Shaping a nanobody against a Flavobacterium DUF86 protein

The starting design is a nanobody of 113 residues that sits against a largely helical face of a DUF86 domain-containing protein from Flavobacterium. All structures and outcomes described here are model predictions, untested by experiment.

The target sequence: MAKSFAHCKAIGVKENYDFAETEAYDALIIKLTRNSDVFFQQIVKGYFKLKGEDHLFFIDRLNLLEKIGVIDSADALMELKSFRNQAVHEYSAVAFQELYEEAVQLTPFFQKTVSDFTNYLKREGAL

The starting nanobody: DVQLQASGGGSVQAGGSLRLSCVASQNIFRSALVGWYRQVPGSQRERVALIYGGYKDYAGSVEGRFTISRDNAKNSIYLQMNNLKPEDSAVYYCRALRRRSYWGQGTQVTVSS

Folding the sequences together gives this model.
């Protein structure tokens, strides 16, 4: 993901993209989606399962983590989870521009979220 | 269906301060990529500041002088502009990006030397 992010950041936000630039952004989006799914479905869910609270809905897990200050925004993470469906249905030049801009900005937010949760796990002795 | 209303513009002497506000008709700012942009006639809009979750970023020309903030309870974002310069004169727009862009109508800032 870090290599794809650096590549897309170097391309920047443009009105038009060539085929190679489009492939670079699509690769970033796929990696962001896959890595966020692993984080939510394996790491976060696994933590709540270890705490005996695997009955919680996804949004309730995120709201709890926000409430205790482990993550910055449950709503922003919910939008990240929804982001992949947006990518499949956007075909206009304006939509591509905005989709790619969103992907570039979501990446550092996701990386910070992972870092913050990892630090929390260390403090709790789960690592 | 989401409407953004920007306000707080005006005229000010160089070195002065202004605070811009943007109010959304729906609760969008908690989950959107949110920013302030500015435009001088004949130029492209430039991004001034953005906020997403806890992440903030500023244009180099305004860093240290401008501060973006969000009040989710009021469905509002703000731009505090300090130490204003004549080159900061522009129409300022708020934007929320979530699946598509929603733009405010703009508010004029004029800084006289």
């Amino acid at each position: 993901m870090a290599k794809s992010f650096a590549h897309c950041k170097a391309i920047g936000v443009k009105e038009n993209y060539d085929f190679a630039e489009t492939e670079a952004y699509d690769a970033l989006i796929i990696k962001l989606t896959r890595n966020s799914d692993v984080f939510f479905q394996q790491i976060v869910k696994g933590y709540f399962k270890l705490k005996g609270e695997d009955h919680l809905f996804f949004i309730d897990r995120l709201n709890l983590l926000e409430k205790i200050g482990v993550i910055d925004s449950a709503d922003a993470l919910m939008e990240l989870k929804s982001f992949r469906n947006q990518a499949v249905h956007e075909y206009s030049a304006v939509a591509f521009q905005e989709l790619y801009e969103e992907a570039v900005q979501l990446t550092p937010f996701f990386q910070k979220t992972v870092s913050d949760f990892t630090n929390y796990l260390k403090r709790e002795g789960a690592l | 269906d989401v409407q953004l209303q920007a306000s707080g513009g005006g005229s000010v002497q160089a070195g002065g301060s202004l605070r811009l506000s943007c109010v959304a008709s729906q609760n969008i700012f908690r989950s959107a990529l949110v920013g302030w942009y500015r435009q001088v006639p004949g130029s492209q809009r430039e991004r001034v500041a953005l906020i997403y979750g806890g992440y903030k970023d500023y244009a180099g020309s305004v860093e240290g002088r401008f501060t973006i903030s969000r009040d989710n309870a009021k469905n509002s974002i703000y731009l505090q502009m300090n130490n204003l310069k004549p080159e900061d004169s522009a129409v300022y727009y708020c934007r929320a990006l979530r699946r598509r862009s929603y733009w405010g109508q703009g508010t004029q800032v004029t800084v006289s030397s």

Residues are numbered sequentially along each chain, not by an antibody scheme. The binder's CDR1 lies near target D75 and E79, while its CDR2 covers a hydrophobic patch of target A76, L106 and F109. Its CDR3 pairs arginines with target glutamates E79, E98 and E101. Each step edits the current lead, meaning the best binder so far.

Step 1 makes Y52H, R95E and S101Y. Binder Y52 covers the hydrophobic patch and hydrogen-bonds to the backbone of target A76. Binder R95 forms salt bridges with target E98 and E101, and binder S101 hydrogen-bonds to target E98. The modelled interface is plausibly far less stable. No reliable pose emerges, though placing an acid among acids is a likely cost.

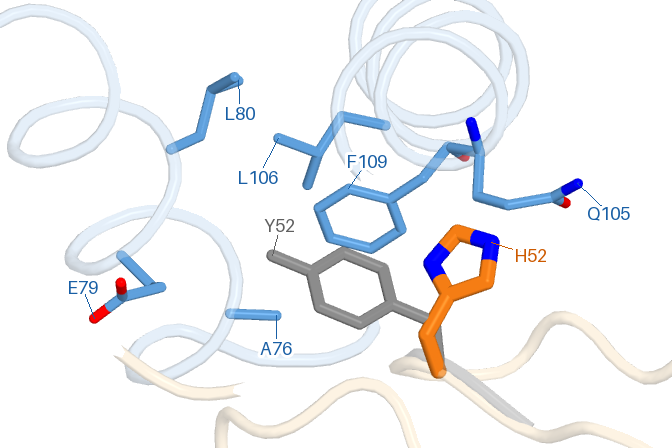
Y52H is overlaid on the earlier pose near target A76, L106 and F109, with the old side chain gray, the new one orange and target residues blue. Dashes in these pictures mark polar contacts in a single prediction; the text goes by what most predictions agree on, which may be fewer bonds.

Step 2 makes R30H, L33H and L97K. In the binder, R30 pairs with target D75, L33 rests on target Q105, and L97 lies against target E98, E101 and E102. The predicted complex seems far more loosely bound. The binder cannot be placed with confidence, so a lost salt bridge and poorer packing are only possible explanations.

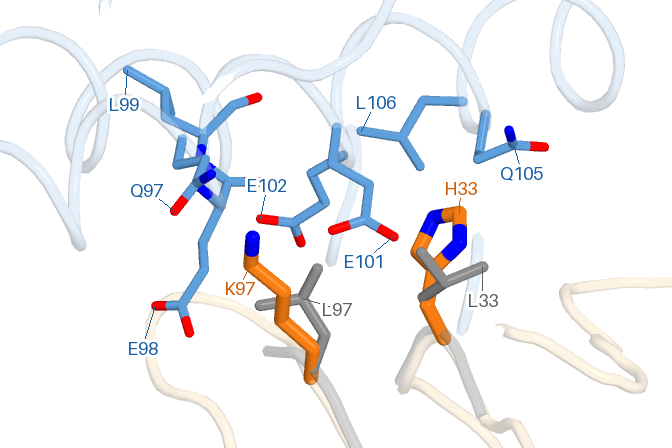
L33H and L97K are overlaid on the earlier pose near target E98, E101, E102 and Q105.

Step 3 makes Y52K, G53Q, L97Y and S101N. Binder Y52 covers the patch and its neighbour G53 grazes target S73, A76 and F109, while binder L97 and S101 both meet target E98. One would expect this variant to bind far more weakly than the current lead. Its pose is uncertain, but a charge on the hydrophobic patch or crowding at the former glycine could contribute.

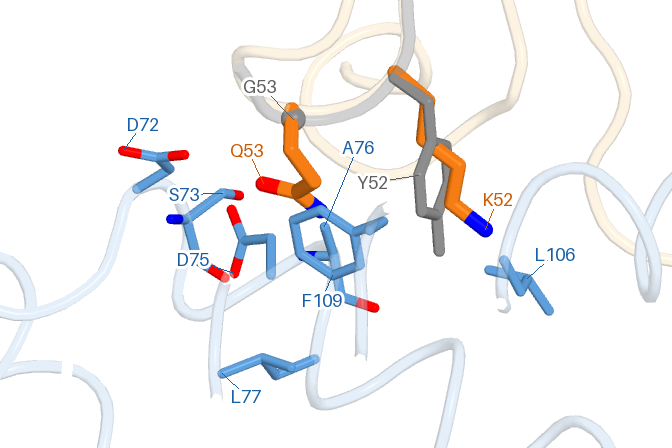
Y52K and G53Q are overlaid on the earlier pose near target S73, A76, L106 and F109.

Step 4 makes S31N, L50I, R95K and R99T. In the binder, S31 touches target E79, L50 brushes target Q105, R95 bridges target E98 and E101, and R99 pairs with target E79 while resting on target Q86. The prediction calls binding greatly weakened. There is no dependable pose, but threonine cannot form a salt bridge, and lysine may not span two acids as arginine does.

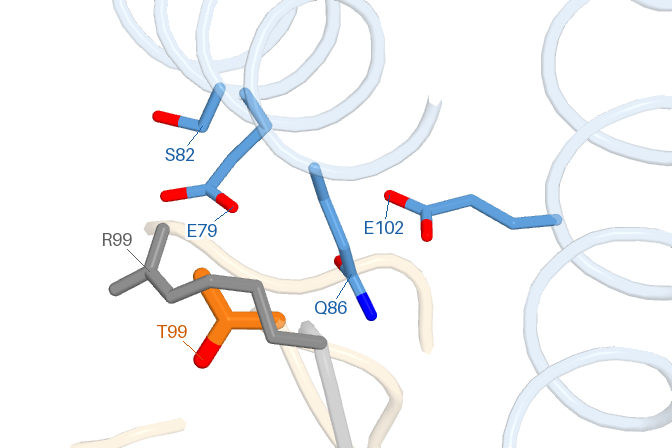
R99T is shown with target E79, S82, Q86 and E102.

Step 5 makes R30G, Y52R, Y55W and R98Y. The old residues touch the target at D75, the hydrophobic patch, P108 and E79, respectively. Together the edits severely compromise the predicted affinity. No clear pose results, perhaps because two arginines are removed beside acids while a new one faces a nonpolar surface.

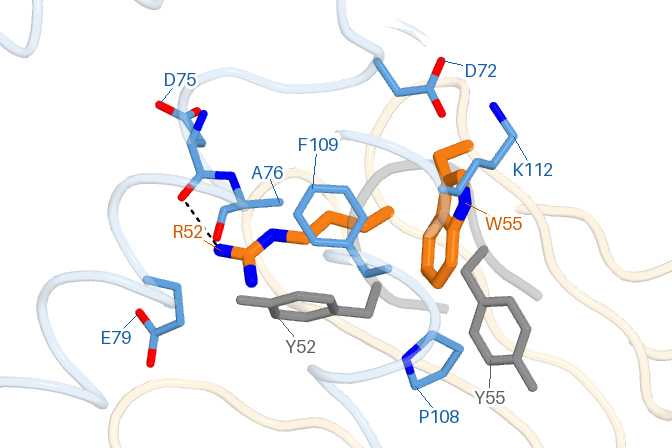
Y52R and Y55W are shown with target A76, P108, F109 and K112.

Step 6 makes G54S and R98F. Binder G54 only skims target D72, and binder R98 lies against target E79. By the model, this is probably a much worse binder. Its placement is unresolved, and such modest contacts do not readily explain so large a loss.

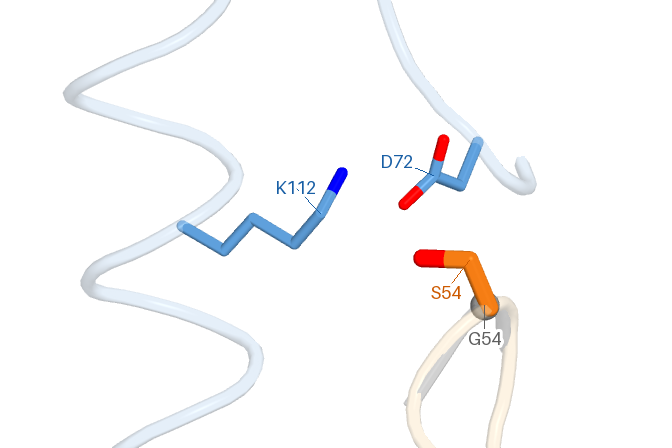
G54S is overlaid on the earlier pose near target D72 and K112.

Step 7 makes A32Y and G54R. Binder A32 has no lasting contact with the target, and binder G54 skims target D72. The modelled interface is plausibly more stable, and this variant replaces the starting design as the current lead. Binder R54 hydrogen-bonds to the backbone of target E66 and I71, and meets target D72 through packing and a backbone-to-backbone hydrogen bond. Binder Y32 finds no steady partner, so the new anchor at 54 is the likelier cause, though it is not isolated.

The pose also shifts. Binder Y37, L50 and Y52 now engage target Q105, while binder L33 leaves it. Binder Y52 also loses its contact with target L106 and its bond to the backbone of target A76.

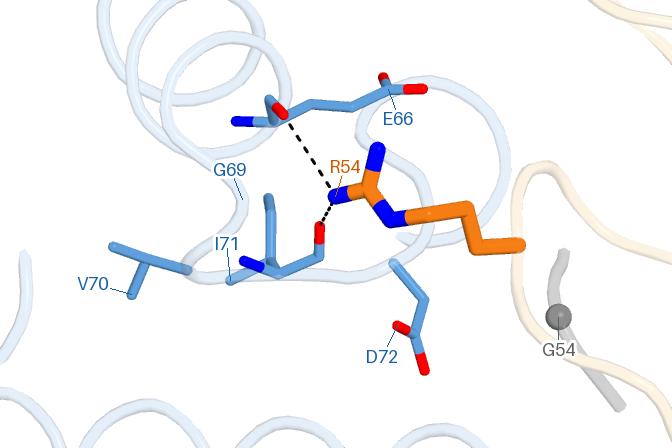
G54R is shown with target E66, I71 and D72.

Step 8 makes L33Q and L97R. Binder L33 now sits against target A76, E102 and L106, and binder L97 against target E102. In the model, the complex seems much more loosely bound. Without a trustworthy pose, the loss of leucine packing is only a tentative reason.

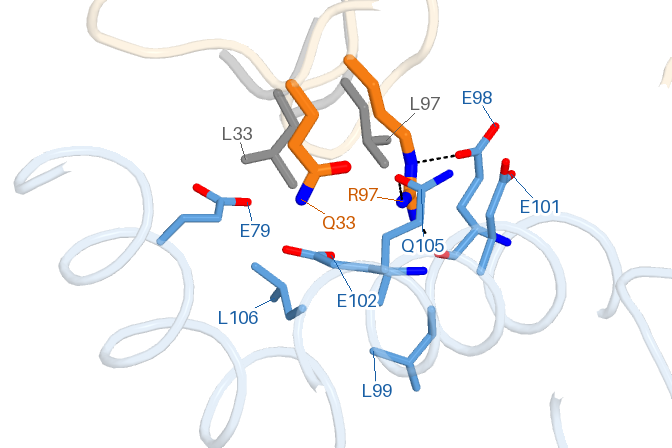
L97R and L33Q are shown with target E79, E98, E102 and L106.

Step 9 makes Y52R and L97I. Binder Y52 touches target A76 and F109 and hydrogen-bonds to target Q105, while binder L97 touches target E102. One would expect far weaker binding than with the current lead. No convincing pose appears, and a charge facing the hydrophobic patch is again a suspect.

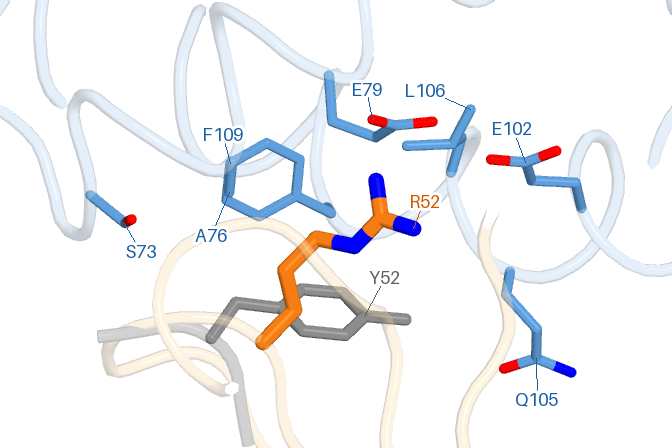
Y52R is shown with target A76, Q105, L106 and F109.

Step 10 makes L33Q, Y52I and L97R. Both binder leucines touch target E102, with L33 also reaching target A76 and L106, and binder Y52 meets target A76, Q105 and F109. The prediction calls binding improved, and all three edits enter the current lead. Binder Q33 hydrogen-bonds to target E79 and E102, binder I52 rests on target F109, and binder R97 forms salt bridges with target E98 and E102. Binder S31 also gains contact with target D75.

This variant differs from that of step 8 only by Y52I, so isoleucine makes the difference in this background. It plausibly keeps a nonpolar contact while giving the new polar side chains room to settle. Its effect without the other two edits is unknown.

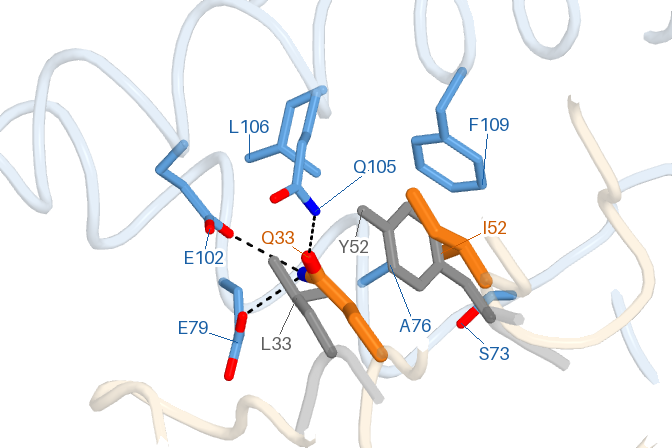
Y52I and L33Q are shown with target E79, E102 and F109.

Step 11 makes L50V, I52Q, R95Q and R98H. In the binder, L50 rests on target Q105, I52 touches target F109, R95 pairs with target E101 and hydrogen-bonds to target Q105, and R98 grazes target E79. The computed affinity is badly compromised. The pose is uncertain, but giving up a hydrophobic contact and a salt bridge together could account for that.

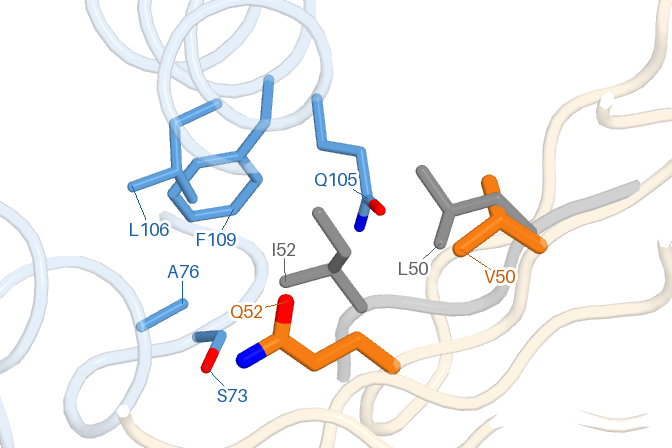
I52Q and L50V are overlaid on the earlier pose near target Q105, L106 and F109.

Step 12 makes F29S, S31F, R98N and R100G. Binder S31 touches target D75 and binder R98 grazes target E79, while the other two have no persistent contact. The model marks this as probably a better binder, and it becomes the current lead. Binder N98 only brushes target E79 and E102, and the other new residues hold no steady contact.

The gain may be indirect, because binder Y32 now settles against target D75, A76 and E79. Meanwhile target E102 loses its hydrogen bond with binder Q33 and its salt bridge with binder R97, and binder Y37 loses a hydrogen bond to target E101. No single edit can take the credit.

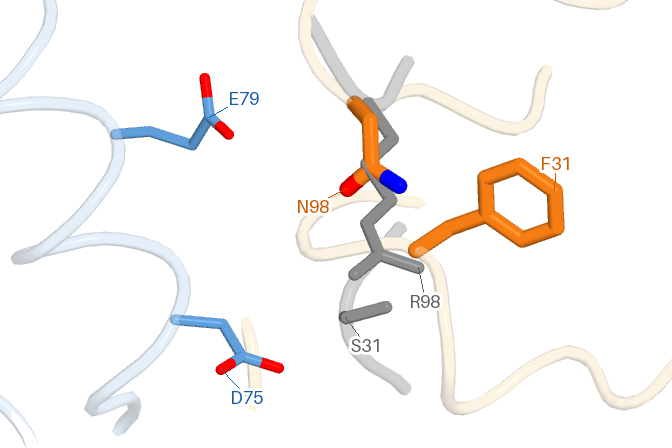
S31F and R98N are shown with target D75 and E79.

Step 13 makes I52R and Y55V. Binder I52 touches target F109, and binder Y55 spreads across target D72, P108, F109 and K112. The modelled interface is plausibly much less stable. No firm pose emerges, but valine is probably too small to cover that surface, and arginine brings charge back to the patch.

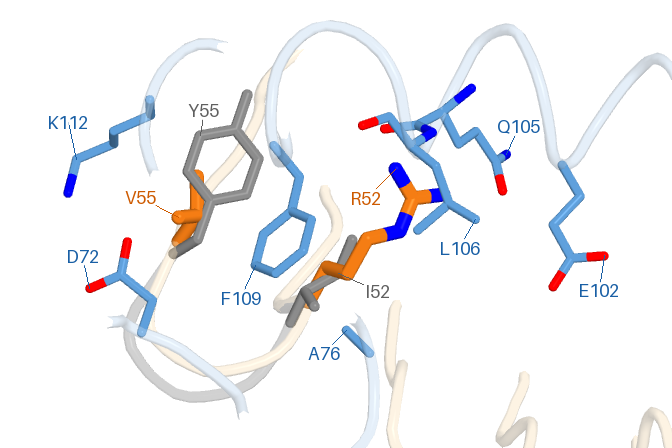
I52R and Y55V are overlaid on the earlier pose near target D72, F109 and K112.

Step 14 makes Y32L, I52Y and N98F. Binder Y32 lies on target D75, A76 and E79 and hydrogen-bonds to target E102. Binder I52 touches target F109, and binder N98 brushes target E79 and E102. The predicted complex seems far more loosely bound.

Binder L32 keeps the packing but not the hydrogen bond, and binder F98 has no steady partner. Binder Y52 reaches target A76, Q105, L106 and F109, so a broader footprint does not guarantee a better design. The missing hydroxyl at 32 may matter, as may the return of tyrosine at 52 alongside binder Q33 and R97, the combination seen in step 8.

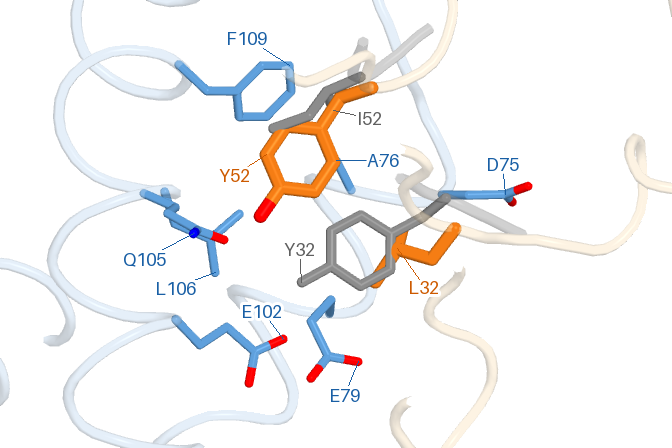
I52Y and Y32L are shown with target D75, A76, E79, E102 and F109.

Step 15 makes Y32L, Q33R, I52G and R54N. In the binder, Y32 meets target D75, A76, E79 and E102, Q33 hydrogen-bonds to target Q105, I52 touches target F109, and R54 holds the backbone of target E66 and D72. One would expect this variant to bind much more weakly. It cannot be placed reliably, perhaps because several anchors change at once.

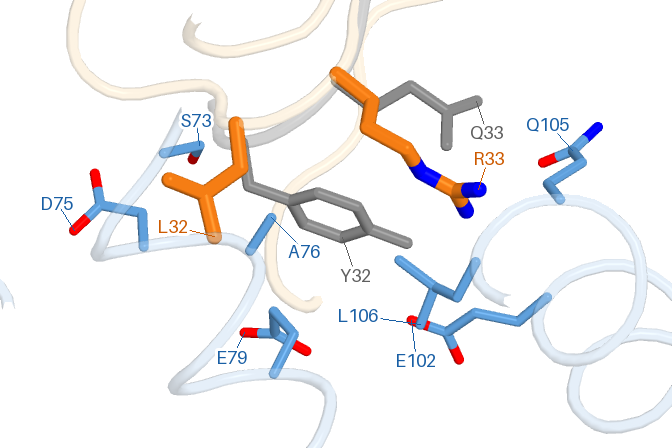
Y32L and Q33R are overlaid on the earlier pose near target D75, E79, E102 and Q105.

Step 16 makes R54D and R97L. Binder R54 holds target E66 and D72, while binder R97 bridges target E98 and E101, rests on target E102 and hydrogen-bonds to target Q105. The prediction calls binding weakened. Binder D54 keeps the backbone bond to target D72 but puts like charges together and loses target E66. Binder L97 retains only the packing on target E102. Both edits plausibly worsen the charge match with this acidic surface.

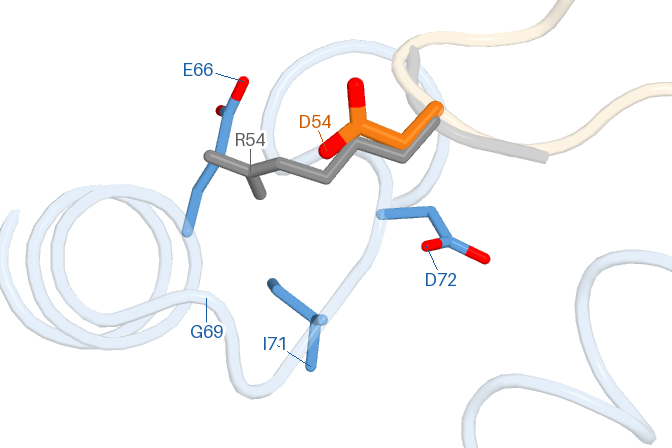
R54D is shown with target E66, I71 and D72.

Step 17 makes Y32K and Q33L. Binder Y32 lies on target D75, A76 and E79 and hydrogen-bonds to target E102, and binder Q33 hydrogen-bonds to target Q105. The edits compromise the predicted affinity. Binder K32 forms a salt bridge with target E79, while binder L33 scarcely reaches target Q105. The new ion pair apparently does not repay the lost ring packing and hydrogen bonds.

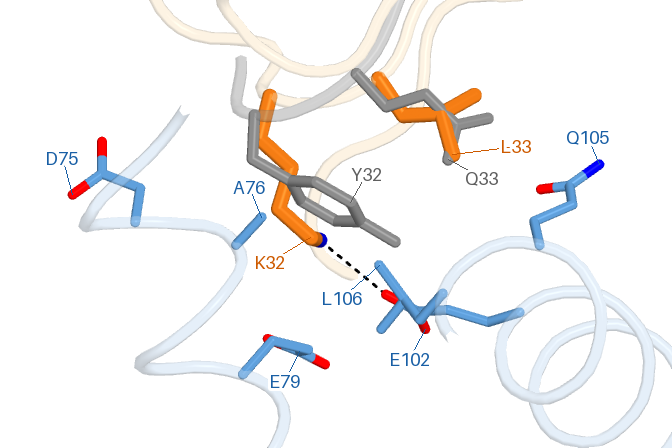
Y32K and Q33L are shown with target D75, E79, E102 and Q105.

The best design overall is the lead from step 12, which is predicted to bind far better than the start. It carries A32Y and G54R from step 7, L33Q, Y52I and L97R from step 10, and F29S, S31F, R98N and R100G from step 12. Its interface is modelled with confidence, although binder R47 sits near the like charge of target K9.

The final nanobody: DVQLQASGGGSVQAGGSLRLSCVASQNISRFYQVGWYRQVPGSQRERVALIIGRYKDYAGSVEGRFTISRDNAKNSIYLQMNNLKPEDSAVYYCRARNRGSYWGQGTQVTVSS

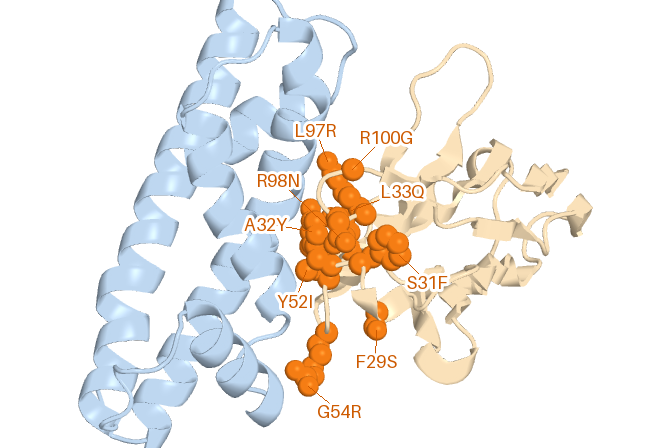
The whole final complex is shown with the target pale blue, the binder pale orange and the side chains that differ from the start as orange spheres.

Against this target, the predictions favor arginines at binder positions 95, 97 and 99, facing target E98, E101 and E79, and another at binder 54, reaching the target backbone at E66. They favor tyrosines at binder 32, against target D75, A76 and E79, and at binder 55, against target P108 and F109. Binder Q33, Y37 and L50 supply hydrogen bonds and packing around target Q105. With binder Q33 and R97 in place, a compact hydrophobic side chain at 52, here isoleucine, suits target F109.

The predictions disfavor charged residues at binder 52, acids at binder 54 or 95, and losing the tyrosine at binder 32. Placement seems to matter more than total positive charge, since the best design does without the arginines at binder 98 and 100. Because every step combines edits, these preferences are best applied as a set of side chains that fit together.